The surface this nanobody covers is formed by two helical stretches of a bacterial tail assembly chaperone and the loop residues beside them. It mixes hydrophobic side chains with charged ones, many of them acidic.

The target sequence is: MGITIKPSDLKYKYPKGVVSRDVPKFSGKPDRAPFDRDDLYEILPMLAKVMDELGRDDGSTLHLIEDLMNRDLPRSIVAREEVFDFLVGCTREIIEEQ

The starting nanobody is: EVQLVESGGGLVQPGGSLRLSCAASGFKRKGLFMSWVRQAPGKGLEWIGRIVYNYGTDYNPSLESLVTISRDNSKNTLYLQMNSLRAEDTATYYCARALLGDLYDDGIKALDVWGQGTTVTVSS

Computed backbone of the complex, before any changes:
């Protein structure tokens, strides 16, 4: 029972891929495929999975995750599963530090 | 109380190498965003780089070939390895923690907890 995230919920604007179908590029557990940081339909399922893992549904947490992804994600992190781990791990630490 | 204590500074010959340490204590959690910054005598602060726990590192592009940042999470200790040192690397070296939730890649403004610094002198 995952949360539904619409593009209008997002803090940032992301381009669509060259061939877009307005559908998520992946579902279920993030895999080892490269994460496209410039594709709305790769980003939406990632954000939804991170929110689900954190057990959160609020806009503040969503926008924090977006800030981490856009401003703090190291260049060396490429695979979807690594991006997921980074976003979950960092967001959890920030929320619990507060 | 969060506390950062640098060590490992001293006098080193040009061309030499040095590893600085930063002992961190008082963090409730991992201390995710840790940075090294230096200040040469009479100069402003220069950001060296940062490490995000065990997820990765980002470096000042002008220093990237000369330094390596690492951490030992079991000891809660941050390291700065410096190689091929020159006189211009003479500075006080600080470790620092970034402020939560609003990081800049090369930002010193986000750093909210600083160590006392350790002095490195590169001289013949």
């Amino acid at each position: 029972m995952g949360i539904t995230i619409k593009p209008s919920d997002l803090k940032y604007k992301y381009p669509k891929g060259v061939v877009s179908r307005d559908v998520p590029k992946f579902s279920g557990k993030p895999d080892r495929a490269p994460f496209d940081r410039d594709d709305l339909y790769e980003i939406l399922p990632m954000l939804a999975k991170v929110m689900d893992e954190l057990g959160r549904d609020d806009g503040s947490t969503l926008h924090l995750i977006e800030d981490l992804m856009n401003r703090d994600l190291p260049r060396s992190i490429v695979a979807r599963e690594e991006v997921f781990d980074f976003l979950v791990g960092c967001t959890r630490e920030i929320i619990e530090e507060q | 109380e969060v506390q950062l204590v640098e060590s490992g500074g001293g006098l080193v010959q040009p061309g030499g190498s040095l590893r600085l340490s930063c002992a961190a204590s008082g963090f409730k959690r991992k201390g995710l965003f840790m940075s090294w910054v230096r200040q040469a005598p009479g100069k402003g602060l220069e950001w060296i780089g940062r490490i995000v726990y065990n997820y990765g590192t980002d470096y000042n592009p002008s220093l990237e070939s000369l330094v390596t940042i690492s951490r030992d999470n079991s000891k809660n200790t941050l390291y700065l390895q410096m190689n091929s040192l020159r006189a211009e690397d003479t500075a006080t070296y600080y470790c620092a923690r970034a402020l939560l939730g609003d990081l800049y890649d090369d930002g010193i403004k986000a750093l909210d907890v600083w160590g006392q610094g350790t002095t490195v002198t590169v001289s013949s």

Residues are numbered sequentially along each chain, not by an antibody scheme. Every structure and outcome here is a model's prediction, with nothing measured at the bench. Each design adds substitutions to the template, meaning the best design so far, and is compared with it. The first template is the starting nanobody, which the model cannot place on the target with confidence.

Design 1 combines Y55F in the binder's CDR2 with D102E in CDR3, and the model rates it less likely to bind. One substitution removes a ring hydroxyl and the other lengthens an acidic side chain. Neither version docks reliably, so contacts cannot explain the drop.

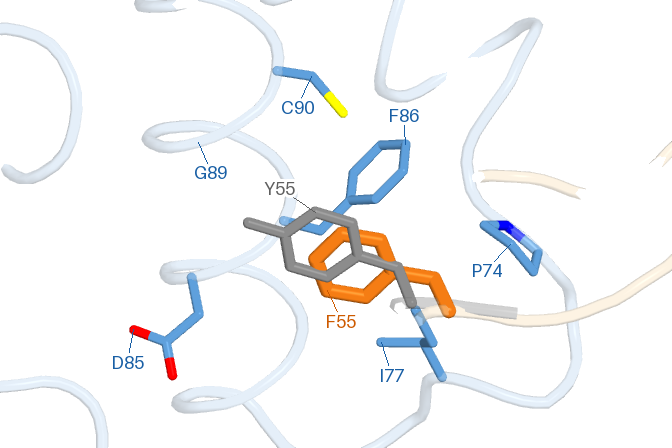
Y55F near target D85, F86, G89 and C90, with the old side chain gray, the new one orange and target residues blue. These views use one predicted model apiece and draw its polar contacts as dashes; the description keeps to bonds found in a majority of the models.

Design 2 changes CDR1 with K30D and L32W, which lowers the predicted chance of binding. A charge is reversed and a leucine becomes a bulky aromatic, but the binder's placement stays uncertain.

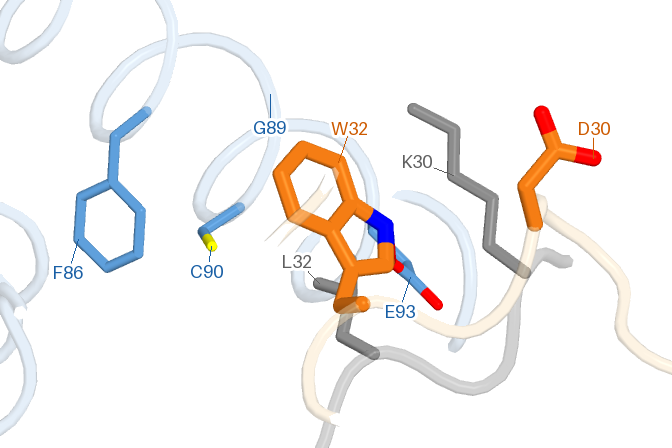
K30D and L32W, with target F86, G89, C90 and E93.

With L32N and F33D, design 3 is also less likely to bind, by the model. Two hydrophobic CDR1 side chains turn polar. That could remove surface useful for packing, though there is no dependable complex to check this against.

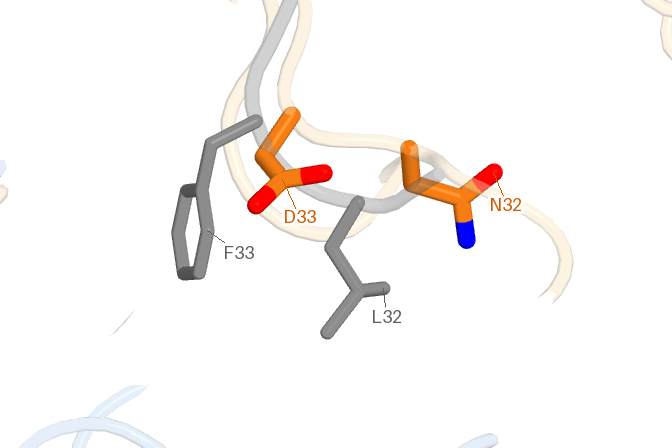
L32N and F33D, with the old binder laid onto the new pose and no target residue close enough to draw.

Design 4 pairs R29S in CDR1 with K109E in CDR3, and binding is predicted to be less likely. Both make the binder more negative, which may suit an acidic surface poorly, but its position remains unresolved.

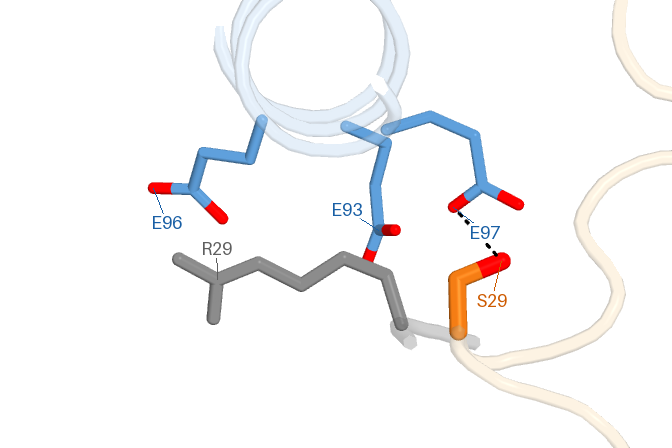
R29S beside target E93, E96 and E97.

R29N and L32Y give design 5 poorer modelled odds of binding. CDR1 loses a positive charge and gains an aromatic ring without settling on the target.

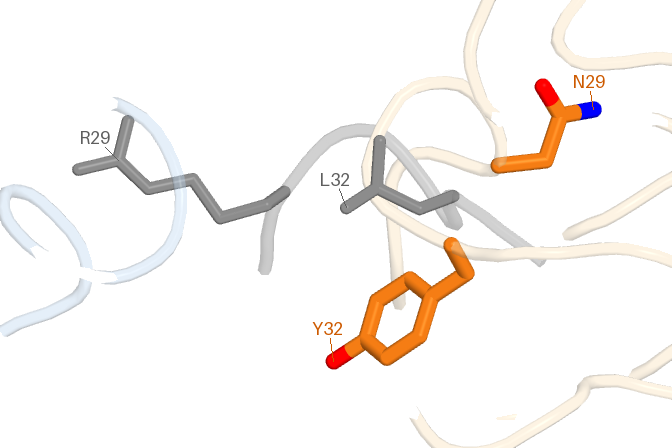
R29N and L32Y, with the old binder overlaid on the new pose and no target residue within drawing range.

Design 6 carries Y55I and D102P, and the model again finds binding less likely. Isoleucine replaces a flat ring with a branched chain, while proline restricts the CDR3 backbone. The docking is too uncertain to say which matters.

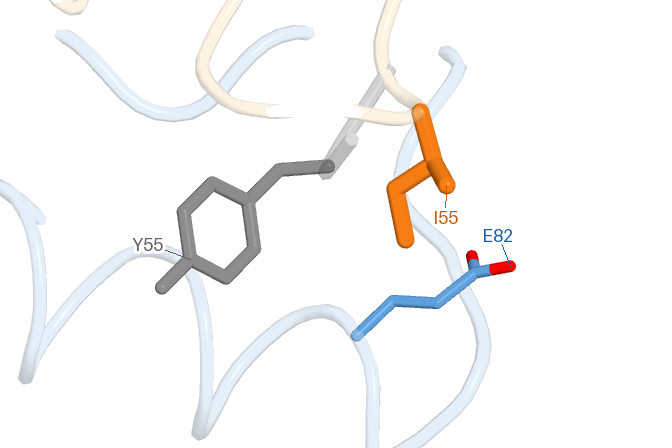
Y55I near target E82, with the old binder laid onto the new pose.

In design 7, Y55H and D58T reduce the computed likelihood of binding. CDR2 gets a smaller, more polar ring and loses a negative charge, and no trustworthy contacts emerge.

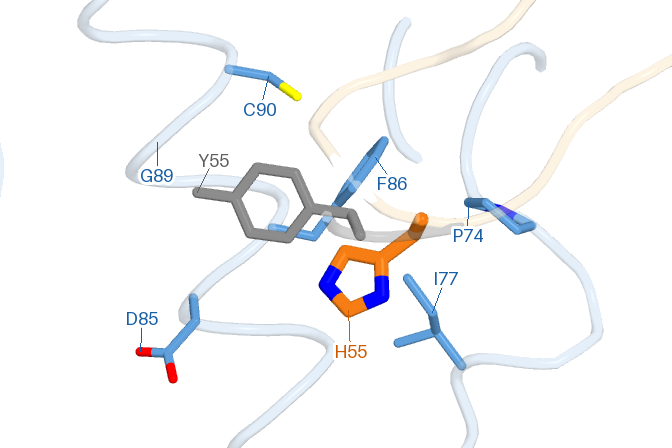
Y55H among target P74, I77, D85, F86, G89 and C90.

Design 8, with Y55W and Y104D, is less likely to bind in the model's view. The CDR2 ring grows and a CDR3 ring gives way to a short acid, still with no clear way of meeting the target.

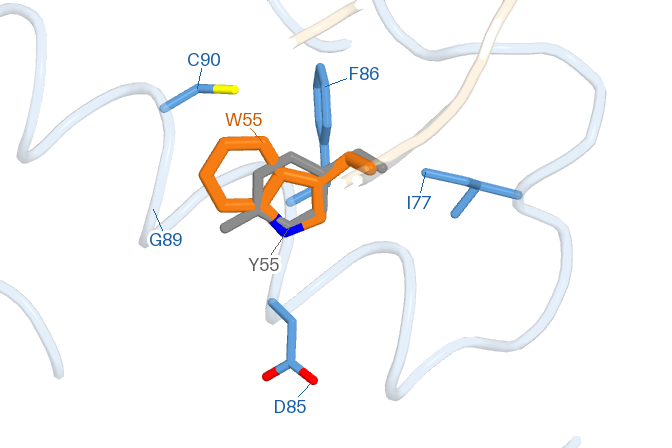
Y55W with target I77, D85, F86, G89 and C90.

R29V and G101I make design 9 a less likely binder, by the model. Branched hydrophobic residues replace a charged arginine in CDR1 and a flexible glycine in CDR3, and placement remains doubtful. The starting nanobody is still the template.

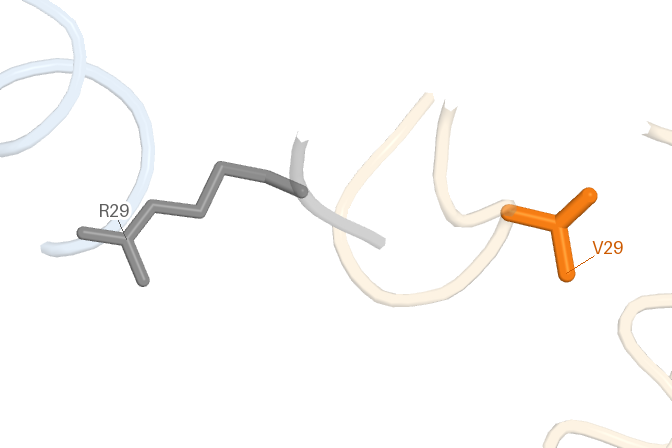
R29V, with the old binder superimposed on the new pose and no target residue near enough to show.

Design 10 combines Y55F with G107P, and the model judges it far more likely to bind. The nanobody now has a defined position, with its F55 lying against target D85, F86, G89 and C90. Glycine leaves room on a helix surface, and a plain phenyl ring suits such a shallow, largely nonpolar patch. The binder's P107 makes no lasting contact with the target, so any contribution is probably indirect, perhaps through stiffening CDR3. Y55F also appeared in design 1 with a different partner, so it cannot take the credit alone. This design becomes the template.

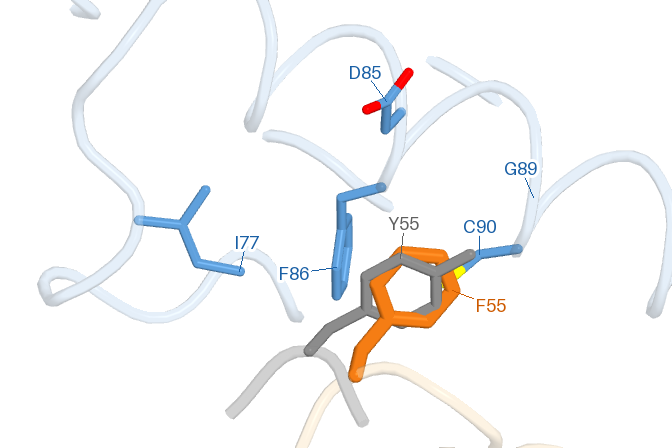
Y55F against target I77, D85, F86, G89 and C90.

Design 11 applies F55Y and L100F, and its predicted chance of binding falls sharply. The restored tyrosine keeps target F86, G89 and C90 but loses D85. In CDR3, L100 had rested against target L64, D67, L68 and R71; phenylalanine keeps the leucines and reaches I94, but gives up D67 and R71. Binder K28 and R29 also lose their backbone hydrogen bonds to target E97. The extra bulk at either position may shift the binder enough to loosen CDR1.

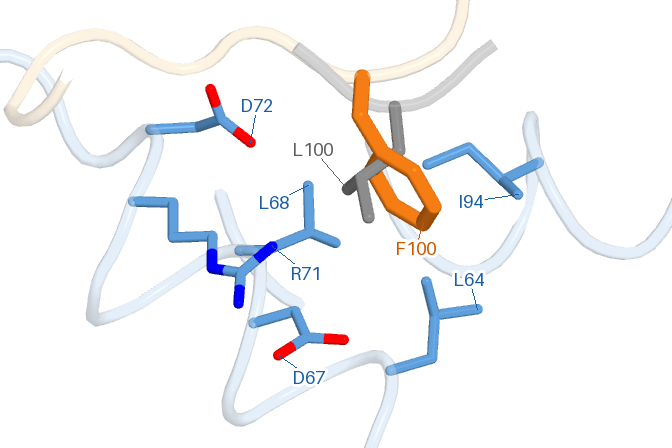
L100F with target L64, D67, L68, R71, D72 and I94.

R29Y and Y53R leave design 12 far less likely to bind, according to the model. The template's R29 forms salt bridges with target E93 and E96 and a backbone hydrogen bond to E97, whereas tyrosine merely leans on E97. In CDR2, R53 keeps the old contact with target E93 and adds a salt bridge to it. Meanwhile binder K28 lets go of target E97, and binder L99 of target I94. The new charge pair apparently cannot make up for these losses.

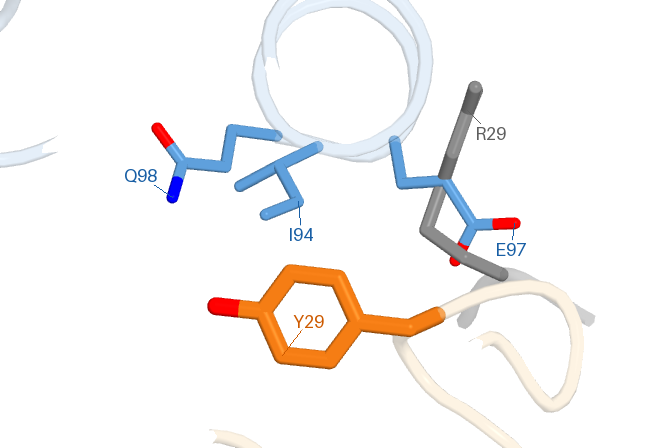
R29Y near target I94, E97 and Q98, with the old binder laid onto the new pose.

Design 13 introduces R29S and L103G, and modelled binding becomes much less likely. The binder no longer has a reliable position. Serine cannot replace R29's salt bridges, and glycine may loosen CDR3 where L103 made a backbone-to-backbone hydrogen bond with target R71. Either could be responsible.

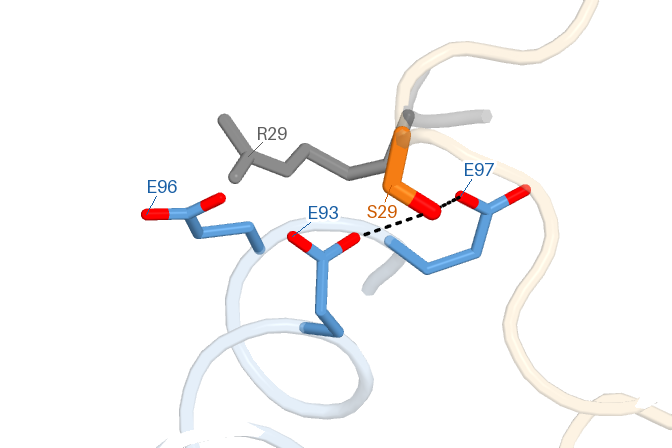
R29S with target E93, E96 and E97.

With Y53R and L103Y, design 14 is far less likely to bind, by the model. Binder Y53 had touched target E93 and binder L103 had bonded to target R71, but now the whole arrangement is uncertain. Tyrosine could in principle make the same backbone bond, so the old contacts do not readily explain this.

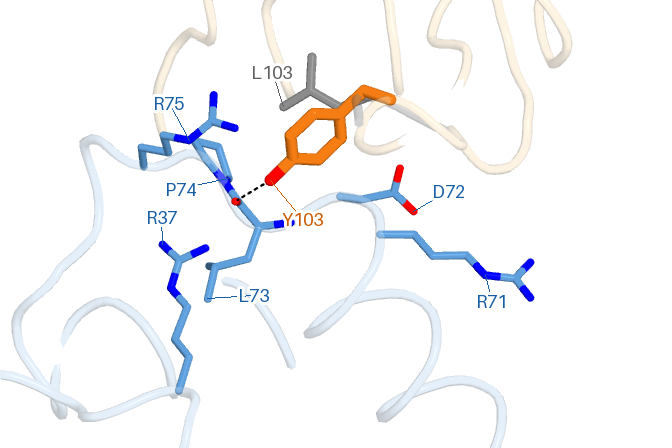
L103Y beside target R37, R71, D72, L73, P74 and R75.

Design 15 tries F55M and Y104W, and the computed odds of binding drop steeply. The defined docking disappears here too. The template's Y104 lies along target R71, L73 and R75 and hydrogen bonds to the backbone of L73 and R75. Tryptophan is larger and lacks the hydroxyl, while methionine lacks F55's flat face, so both may fit poorly. Design 10 remains the template.

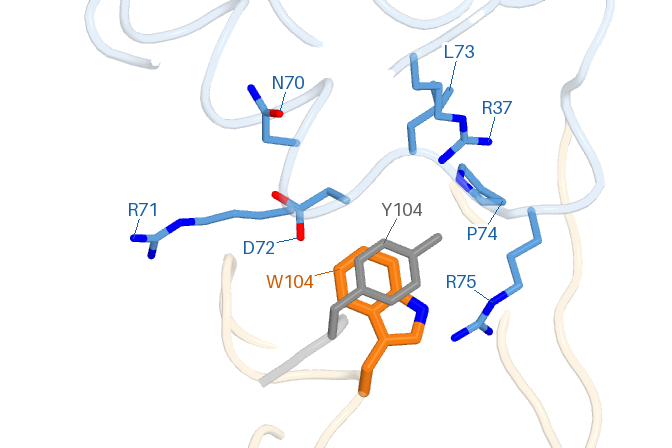
Y104W with target R37 and the stretch from N70 to R75.

Design 16 brings Y53L and R97Y, and the model finds it more likely to bind. Leucine keeps the contact with target E93. In CDR3, the binder's R97 had formed a salt bridge with target E97, which tyrosine only grazes. That glutamate gains a contact with binder F27 and loses its packing with binder R29 and L99. These exchanges do not clearly account for the gain, but they show that a salt bridge can be dispensable. Both substitutions enter the template.

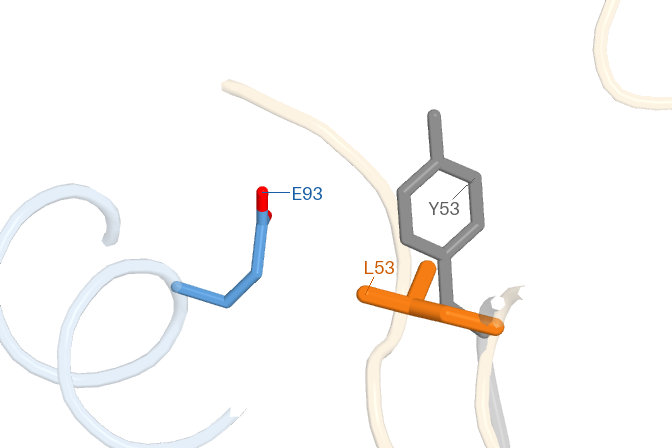
Y53L next to target E93.

L53Y and N54G in design 17 raise the predicted likelihood of binding further. The returning tyrosine touches target E93 as leucine did, and binder position 54 has no steady contact before or after. Elsewhere, binder L103 picks up target P74. Glycine may let CDR2 turn more comfortably, though its effect is not isolated. Both substitutions are kept.

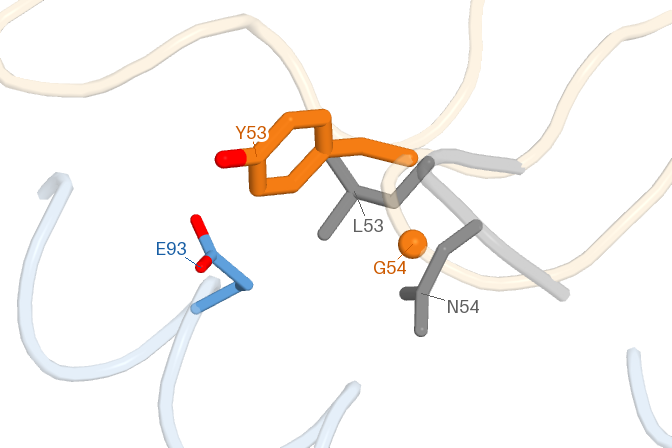
L53Y and N54G with target E93.

Design 17 is the best of the series and, by the model, far more likely to bind than the start. It has a confidently predicted interface and differs from the starting nanobody by N54G, Y55F, R97Y and G107P.

Its sequence is: EVQLVESGGGLVQPGGSLRLSCAASGFKRKGLFMSWVRQAPGKGLEWIGRIVYGFGTDYNPSLESLVTISRDNSKNTLYLQMNSLRAEDTATYYCAYALLGDLYDDPIKALDVWGQGTTVTVSS

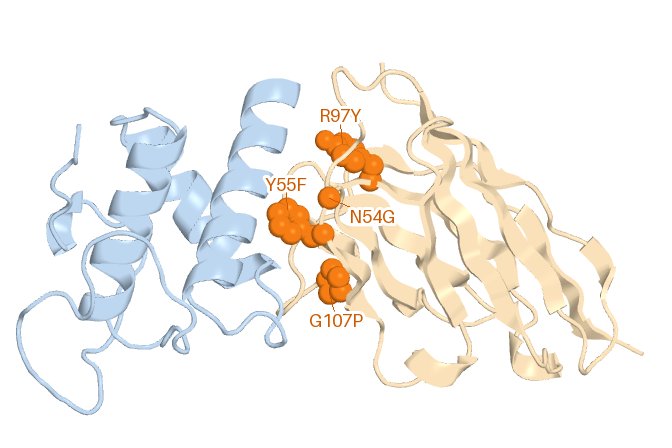
The whole final complex, with the target pale blue, the binder pale orange and side chains that differ from the start as orange spheres.

The predictions favor a binder that matches this target's nonpolar patches closely and meets its acids with arginine. On the hydrophobic side, that means phenylalanine at binder position 55 over target F86, G89 and C90, and leucine at 100 against target D67, L68 and R71. Binder L32 and L99 cover target I94, and binder F33 covers target L68. Among the charges, binder R29 pairs with target E93 and E96, and binder R50 with target D72. Tyrosine at binder position 104 holds the target loop at L73 and R75, while backbone hydrogen bonds tie CDR1 to target E97 and CDR3 to target R71 and D72.

The favored designs also have tyrosine or leucine at binder position 53 and proline at 107, and the best adds G54 and Y97, both with little or no direct contact. The predictions argue against replacing R29, putting arginine at 53, or disturbing F55, L100, L103 and Y104. Because every design changed two residues at once, these cautions are firmer for the pairs tested than for any single substitution.